# Fitting a minibinder to a Xanthomonadaceae nucleotidyltransferase

A methionine sits on a strand of this Xanthomonadaceae nucleotidyltransferase family protein, offering both a backbone to pair with and a flexible, greasy side chain to cover. Here a 77-residue minibinder is modelled against that surface. Every structure and binding effect below is computed rather than measured.

Target: MTVLNDDWRDFLAALAAHGVDYMLVGGIALGVHGHVRYTKDLDVWFRGSPDNAGRLIAALEAFGVGPISTPPTEFCKPRAMLMLGSEPNAIELLNFADGVEFDDCWIRRVIVPLDDVQVTVIGLEDLRRNKQAVGRLQDLADLEHLE

Starting binder: RLVIFPGVSPETYLEAKALGRAVFNLPDYSFEEVEEAYEEVKDEFEEEYDIDDYEDEEDYYRDLSKFIIKKAIEKRQ

Here is the predicted structure of the unmutated complex.
């Protein structure tokens, strides 16, 4: 059973409370699919639509990041990465994931409980596609553990 | 504080993370101040720290973010 730190848990609860369309990727997603390793980042892939960006802004403000004057359209620019969090842990928000498309992965998403929070996670085959497309040494090693 | 990086490529991803971590940890600093500090330390950091000595590439960029933070603070003094 993966244990989320308090900030990650609060953030994920805020996303859920505001109806944000997202899928966890990266290290937490690996853990959900059976390859548990410690990770220092929470990697969140969000749908890059204006309506979803508006919900994401509201969630971020509820989490304590705001006020945010940045318009929702900035969150929808191609290949946008957003960073927040405290050292040593970061929350990373991306509107893209290499090798896959959000709406295709959304159909195959997995919803699981982590520490009393229901979270949405990229499906196993899509995680494999993502890791293959990124192709760093760690990503290829991760693929070997996912079969 | 929220940092947004558009147009992130595989080649710039970890560098953008280092800069973003620095900006997040300096809420009273402008993005331009932090970016200037980054430009001032990057060559020195690369000369002294070898990414190949790191087991995890992300730790290299976490160390870089610490150098950026230190430089930004020093520049205000």
């Amino acid at each position: 059973m993966t244990v989320l730190n308090d900030d990650w848990r609060d953030f994920l609860a805020a996303l859920a409370a505001h109806g944000v369309d997202y899928m966890l990727v990266g290290g937490i997603a690996l853990g959900v699919h059976g390859h548990v390793r410690y990770t220092k980042d929470l990697d969140v892939w969000f749908r890059g639509s204006p309506d979803n960006a508006g919900r994401l802004i509201a969630a971020l403000e509820a989490f304590g990041v705001g006020p945010i004057s940045t318009p929702p359209t900035e969150f929808c620019k191609p290949r946008a990465m957003l960073m927040l969090g405290s050292e040593p842990n970061a929350i990373e928000l991306l509107n893209f994931a290499d090798g896959v498309e959000f709406d295709d992965c959304w159909i195959r998403r997995v919803i699981v409980p982590l520490d009393d929070v229901q979270v949405t996670v990229i499906g196993l085959e899509d995680l494999r596609r993502n890791k293959q497309a990124v192709g760093r040494l760690q990503d290829l090693a991760d693929l070997e553990h996912l079969e | 504080r929220l940092v947004i990086f558009p147009g992130v490529s595989p080649e710039t991803y970890l560098e953008a993370k280092a800069l973003g971590r620095a900006v997040f940890n300096l809420p009273d600093y402008s993005f331009e101040e932090v970016e200037e500090a980054y430009e001032e330390v990057k060559d020195e950091f690369e000369e002294e720290y070898d990414i190949d000595d790191y087991e995890d590439e992300e730790d290299y960029y976490r160390d870089l973010s610490k150098f950026i933070i230190k430089k930004a603070i020093e520049k205000r003094q």

The binder's first strand pairs with the target's M81 and M83. Its first helix lies over those methionines, and its third approaches the target's K40 and D41. Each mutant is built from the best design so far and compared with it.

## F5E + R62L

How would F5E + R62L change engagement with the target?

Prediction: It weakens engagement greatly.

No reliable complex emerges. The binder's F5 covers the target's M81, and its R62 forms a salt bridge with the target's D41. Charge on a greasy patch and a missing ion pair could both contribute.

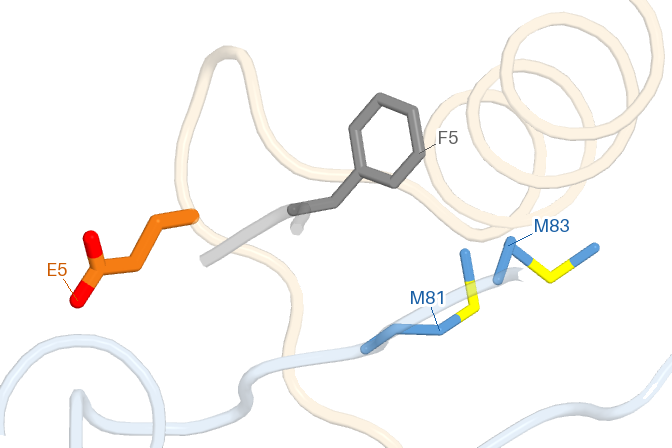
F5E laid onto the earlier pose near target M81 and M83, with the old side chain gray, the new one orange and target residues blue. Each close-up shows one of several predicted models, with close polar atoms joined by dashes; only those that persist from model to model count as bonds in the text.

## P10D

Is P10D an improvement?

Prediction: No, it is roughly equal.

This binder loop position gives up a backbone hydrogen bond to the target's R136 and puts a negative charge near its D98. Neither seems to matter much, and proline stays.

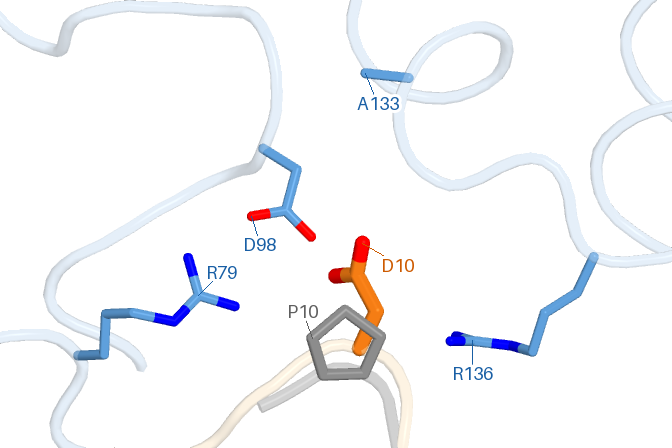
P10D beside target R79, D98 and R136.

## Y13K + K17L

Following Y13K + K17L, how does the binder compare?

Prediction: It binds far worse.

In the first helix, Y13 and K17 both lie against the target's M81. The tyrosine hydrogen-bonds to target E92, while the lysine pairs with E92 and D41. The mutant has no dependable pose, perhaps because this mixed polar and greasy fit is disrupted.

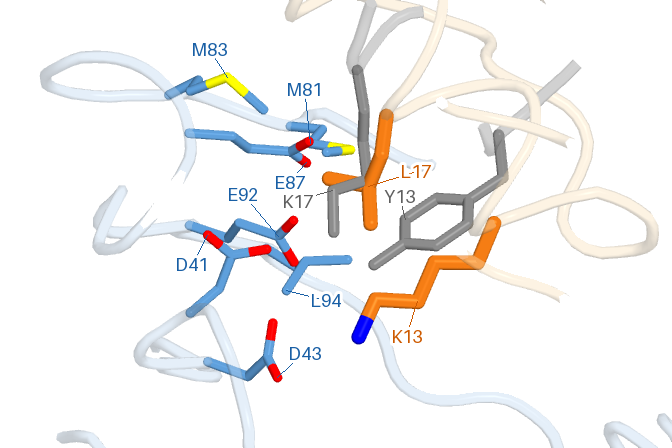
Y13K + K17L among target D41, M81, M83 and E92.

## A16L

Would A16L hurt the binder's grip?

Prediction: No, it improves it.

Alanine in the first helix only grazes the target's M81, whereas leucine brushes M83 too. The extra hydrophobic bulk may help, though contact remains light. A16L is carried forward.

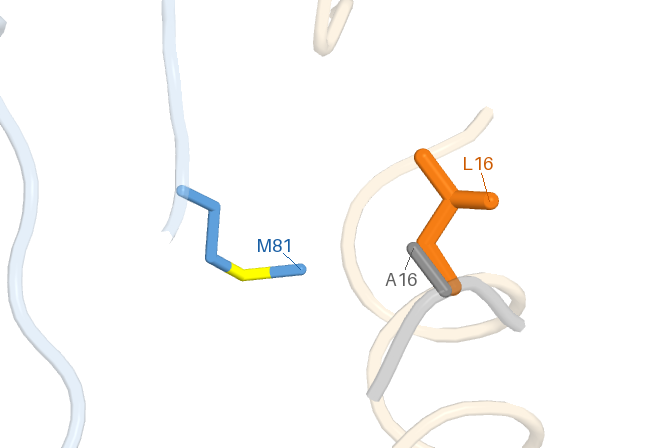
A16L next to target M81.

## L16F + F24Q

What does L16F + F24Q do to engagement?

Prediction: It strengthens engagement greatly.

F16 skims the same methionines as leucine. Farther along the helix, F24 rests on the target's M83 through S86; glutamine keeps contact with L84 and G85 and hydrogen-bonds to the M83 backbone. The binder's R21 loses its salt bridge to target D41. The new hydrogen bond may help, but neither substitution can be credited alone. Both are kept.

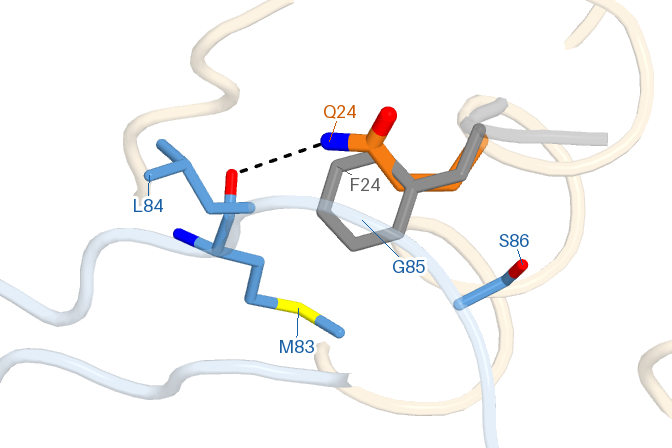
F24Q beside target M83, L84, G85 and S86.

## Q24H

Does Q24H improve on the best design so far?

Prediction: No, it is a step backward.

Histidine hydrogen-bonds to the target's G85 backbone instead of M83. Although the binder's strand gains some packing elsewhere, V3 loses its backbone bond to M83 and F5 slips off M81. Poorer strand pairing may be the cost.

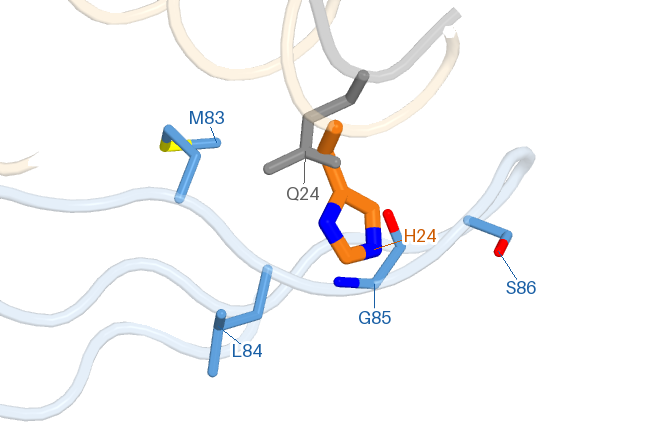
Q24H near target M83, L84 and G85.

## V8I + K17Q

How does the binder fare after V8I + K17Q?

Prediction: It binds worse.

In the loop after the strand, I8 keeps valine's contacts with target R79 and F96 and adds M81. Q17 hydrogen-bonds to target E92, but lacks lysine's two salt bridges and methionine packing. Those losses are a plausible cause, though the substitutions are not separated.

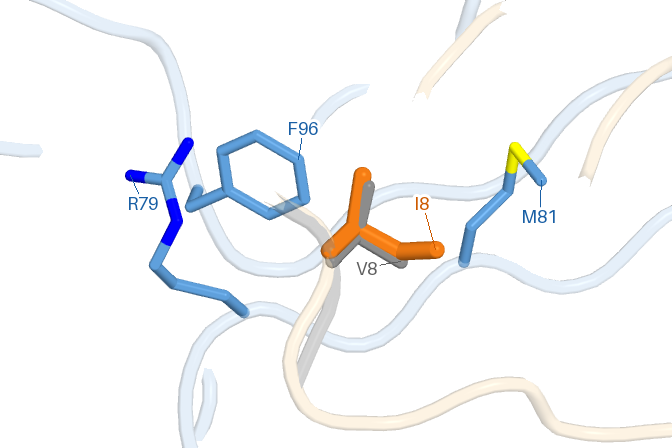
V8I among target R79, M81 and F96.

## P6M + Q24A

Would P6M + Q24A loosen the binder's hold?

Prediction: Yes, it weakens binding greatly.

At the end of the binder's strand, M6 adds target E74 and A80 to proline's contact with K77. A24 touches only target L84, losing the M83 hydrogen bond, and salt bridges rearrange nearby. Either the smaller side chain or the loss of proline's rigidity could be responsible.

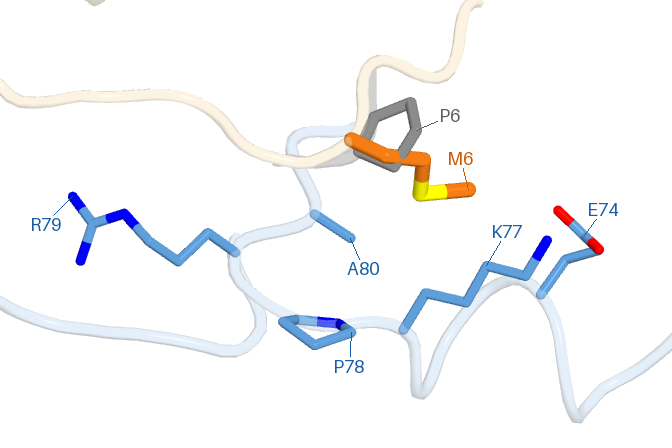
P6M near target E74, K77 and A80.

## F5W + F16I

How does F5W + F16I affect engagement?

Prediction: It leaves engagement about unchanged.

W5 keeps its backbone bond to the target's M81 but no longer packs against it, while I16 now does. The binder's V3 also loses its bond to target M83. Gains and losses may cancel, and both phenylalanines stay.

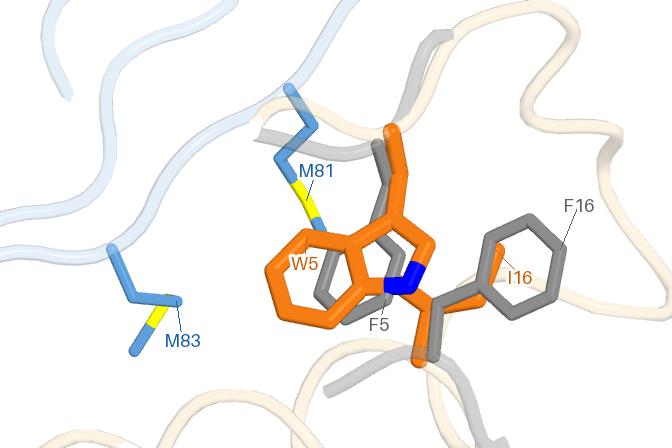
F5W + F16I beside target M81 and M83.

## R21G + R62K

Is R21G + R62K an advance?

Prediction: No, it is a large step backward.

Both binder arginines, from the first and third helices, form salt bridges with the target's E87 in the best design so far. Glycine removes one charge and can destabilize a helix, while lysine has a shorter reach. The mutant yields no trustworthy pose to distinguish these effects.

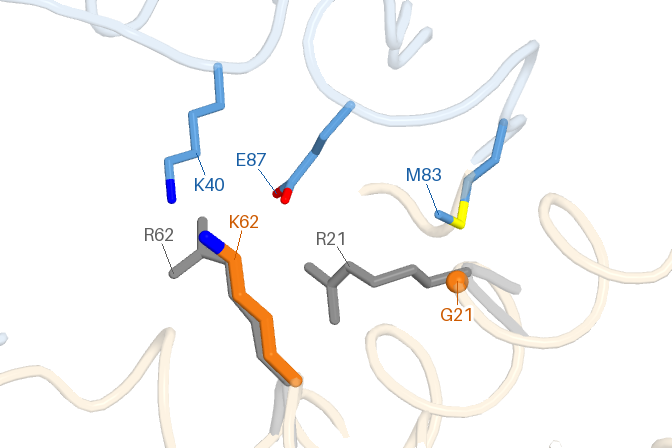
R21G + R62K laid onto the earlier pose near target K40 and E87.

## Q24L + N25Y

With Q24L + N25Y, how does binding compare?

Prediction: It is far worse.

Leucine cannot make glutamine's hydrogen bond to the target's M83, and tyrosine adds bulk where N25 just brushes target S86. Without a credible complex, the contacts cannot say which matters.

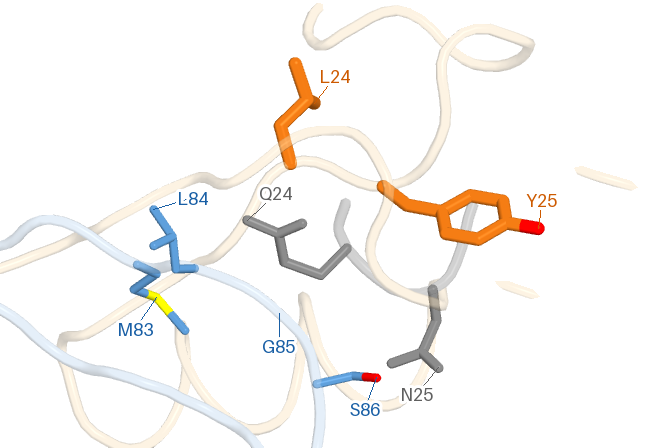
Q24L + N25Y laid onto the earlier pose along target M83 through S86.

## F5S

Would F5S hurt the grip?

Prediction: Yes, it weakens binding severely.

This substitution alone is enough to lose a convincing pose. Serine could still pair through its backbone, but offers little cover for the target's M81. Together with the glutamate and tryptophan mutants, this suggests binder position 5 needs a large hydrophobic side chain.

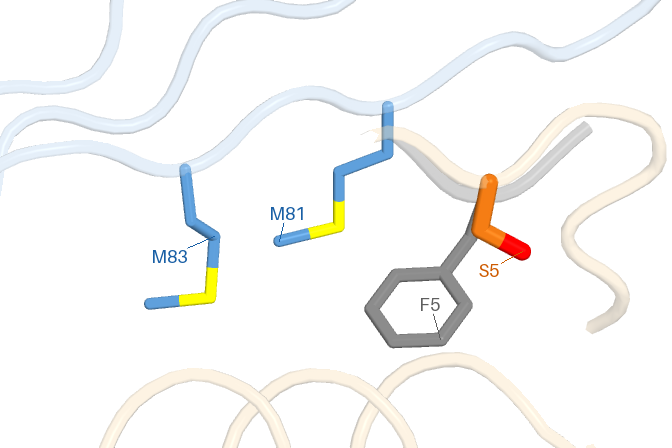
F5S next to target M81 and M83.

## G7N + Q24L

How would G7N + Q24L alter engagement?

Prediction: It strengthens engagement.

N7 keeps glycine's backbone bonds to the target's P78 and R79. L24 trades a hydrogen bond for hydrophobic packing on target M83 and stays against L84, while the binder's R62 settles against target E87. Credit cannot be divided, but leucine is evidently tolerated here, which casts suspicion on N25Y in the earlier pair. Both substitutions are carried forward.

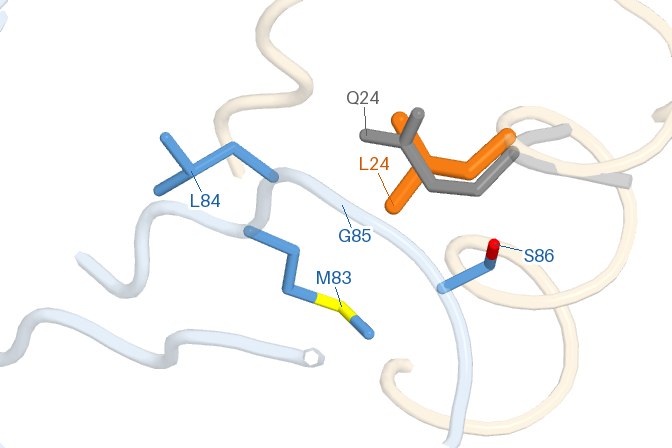
Q24L beside target M83, L84 and G85.

## V8M

Does V8M make a better binder?

Prediction: No, it is a step backward.

Methionine keeps the hydrogen bonds to target R79 and the packing on M81 and F96 that valine now makes, so the contacts do not explain the decline. This loop may prefer a compact side chain.

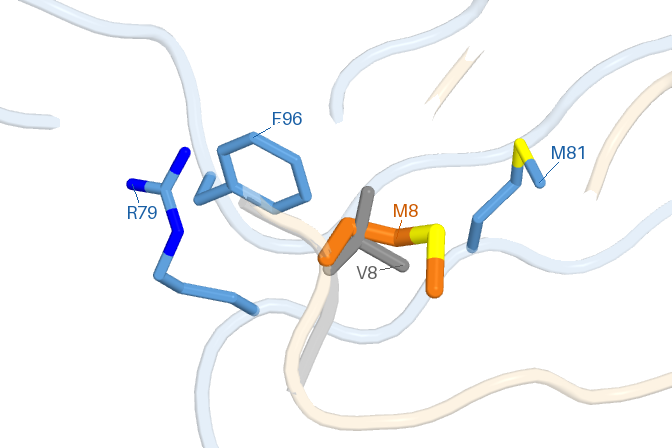
V8M among target R79, M81 and F96.

## V3K + P10I

Where does V3K + P10I leave the binder?

Prediction: It binds far worse.

No dependable pose remains. The binder's V3 pairs with the target's M83 backbone, and lysine favors strands less than valine does. Since position 10 tolerated aspartate, V3K is suspect, but isoleucine could also disturb that loop.

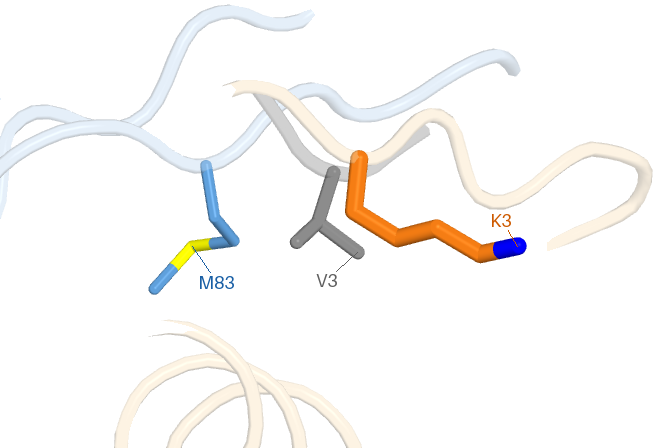
V3K next to target M83.

## L24N

Would L24N cost the binder any grip?

Prediction: Yes, it weakens binding.

Asparagine hydrogen-bonds to the target's M83 and G85 backbones but gives up packing on M83. As with histidine here, the binder's V3 loses its bond to M83 and F5 comes off M81. New hydrogen bonds apparently do not compensate for a disturbed strand.

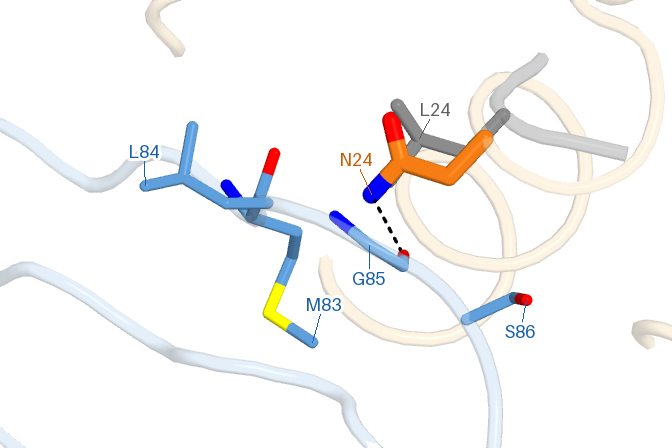
L24N beside target M83, L84 and G85.

## What this target wants

The best design overall carries G7N + A16F + F24L. It has a confidently modelled interface and is predicted to bind far better than the starting binder.

Final binder: RLVIFPNVSPETYLEFKALGRAVLNLPDYSFEEVEEAYEEVKDEFEEEYDIDDYEDEEDYYRDLSKFIIKKAIEKRQ

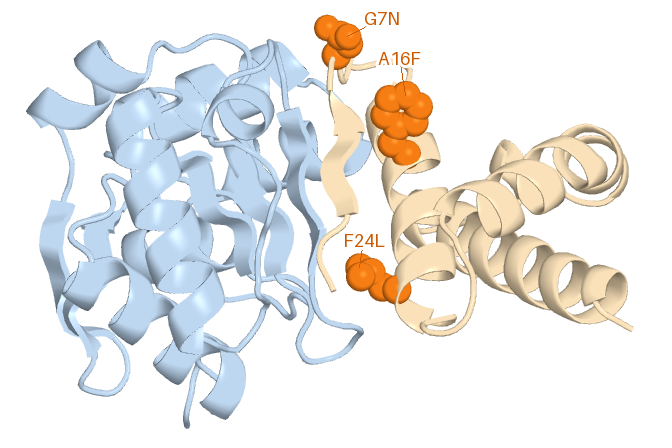
The whole final complex, with the target pale blue, the binder pale orange and side chains that differ from the start as orange spheres.

The predictions favor an intact strand pairing, with binder V3 and F5 bonded to target M83 and M81, continued by N7 and V8 along target P78 and R79. Binder L2 and I4 supply greasy packing on target F75 and L82.

Around the methionines, they favor a large aromatic at binder position 5, a hydrophobe bigger than alanine at 16, and compact valine at 8. Position 24 does best with leucine, alongside N7, and glutamine also serves. The preferred designs retain Y13 and K17 facing the target's E92, with K17 also reaching D41, and R21 and R62 facing its E87, although these were changed only in pairs.

The predictions argue against small or charged residues at binder position 5, methionine at 8, and histidine or asparagine at 24. Paired mutants also urge caution with lysine at 3, alanine at 24 and tyrosine at 25. Extra contacts appear to offer little when they come at the expense of strand pairing.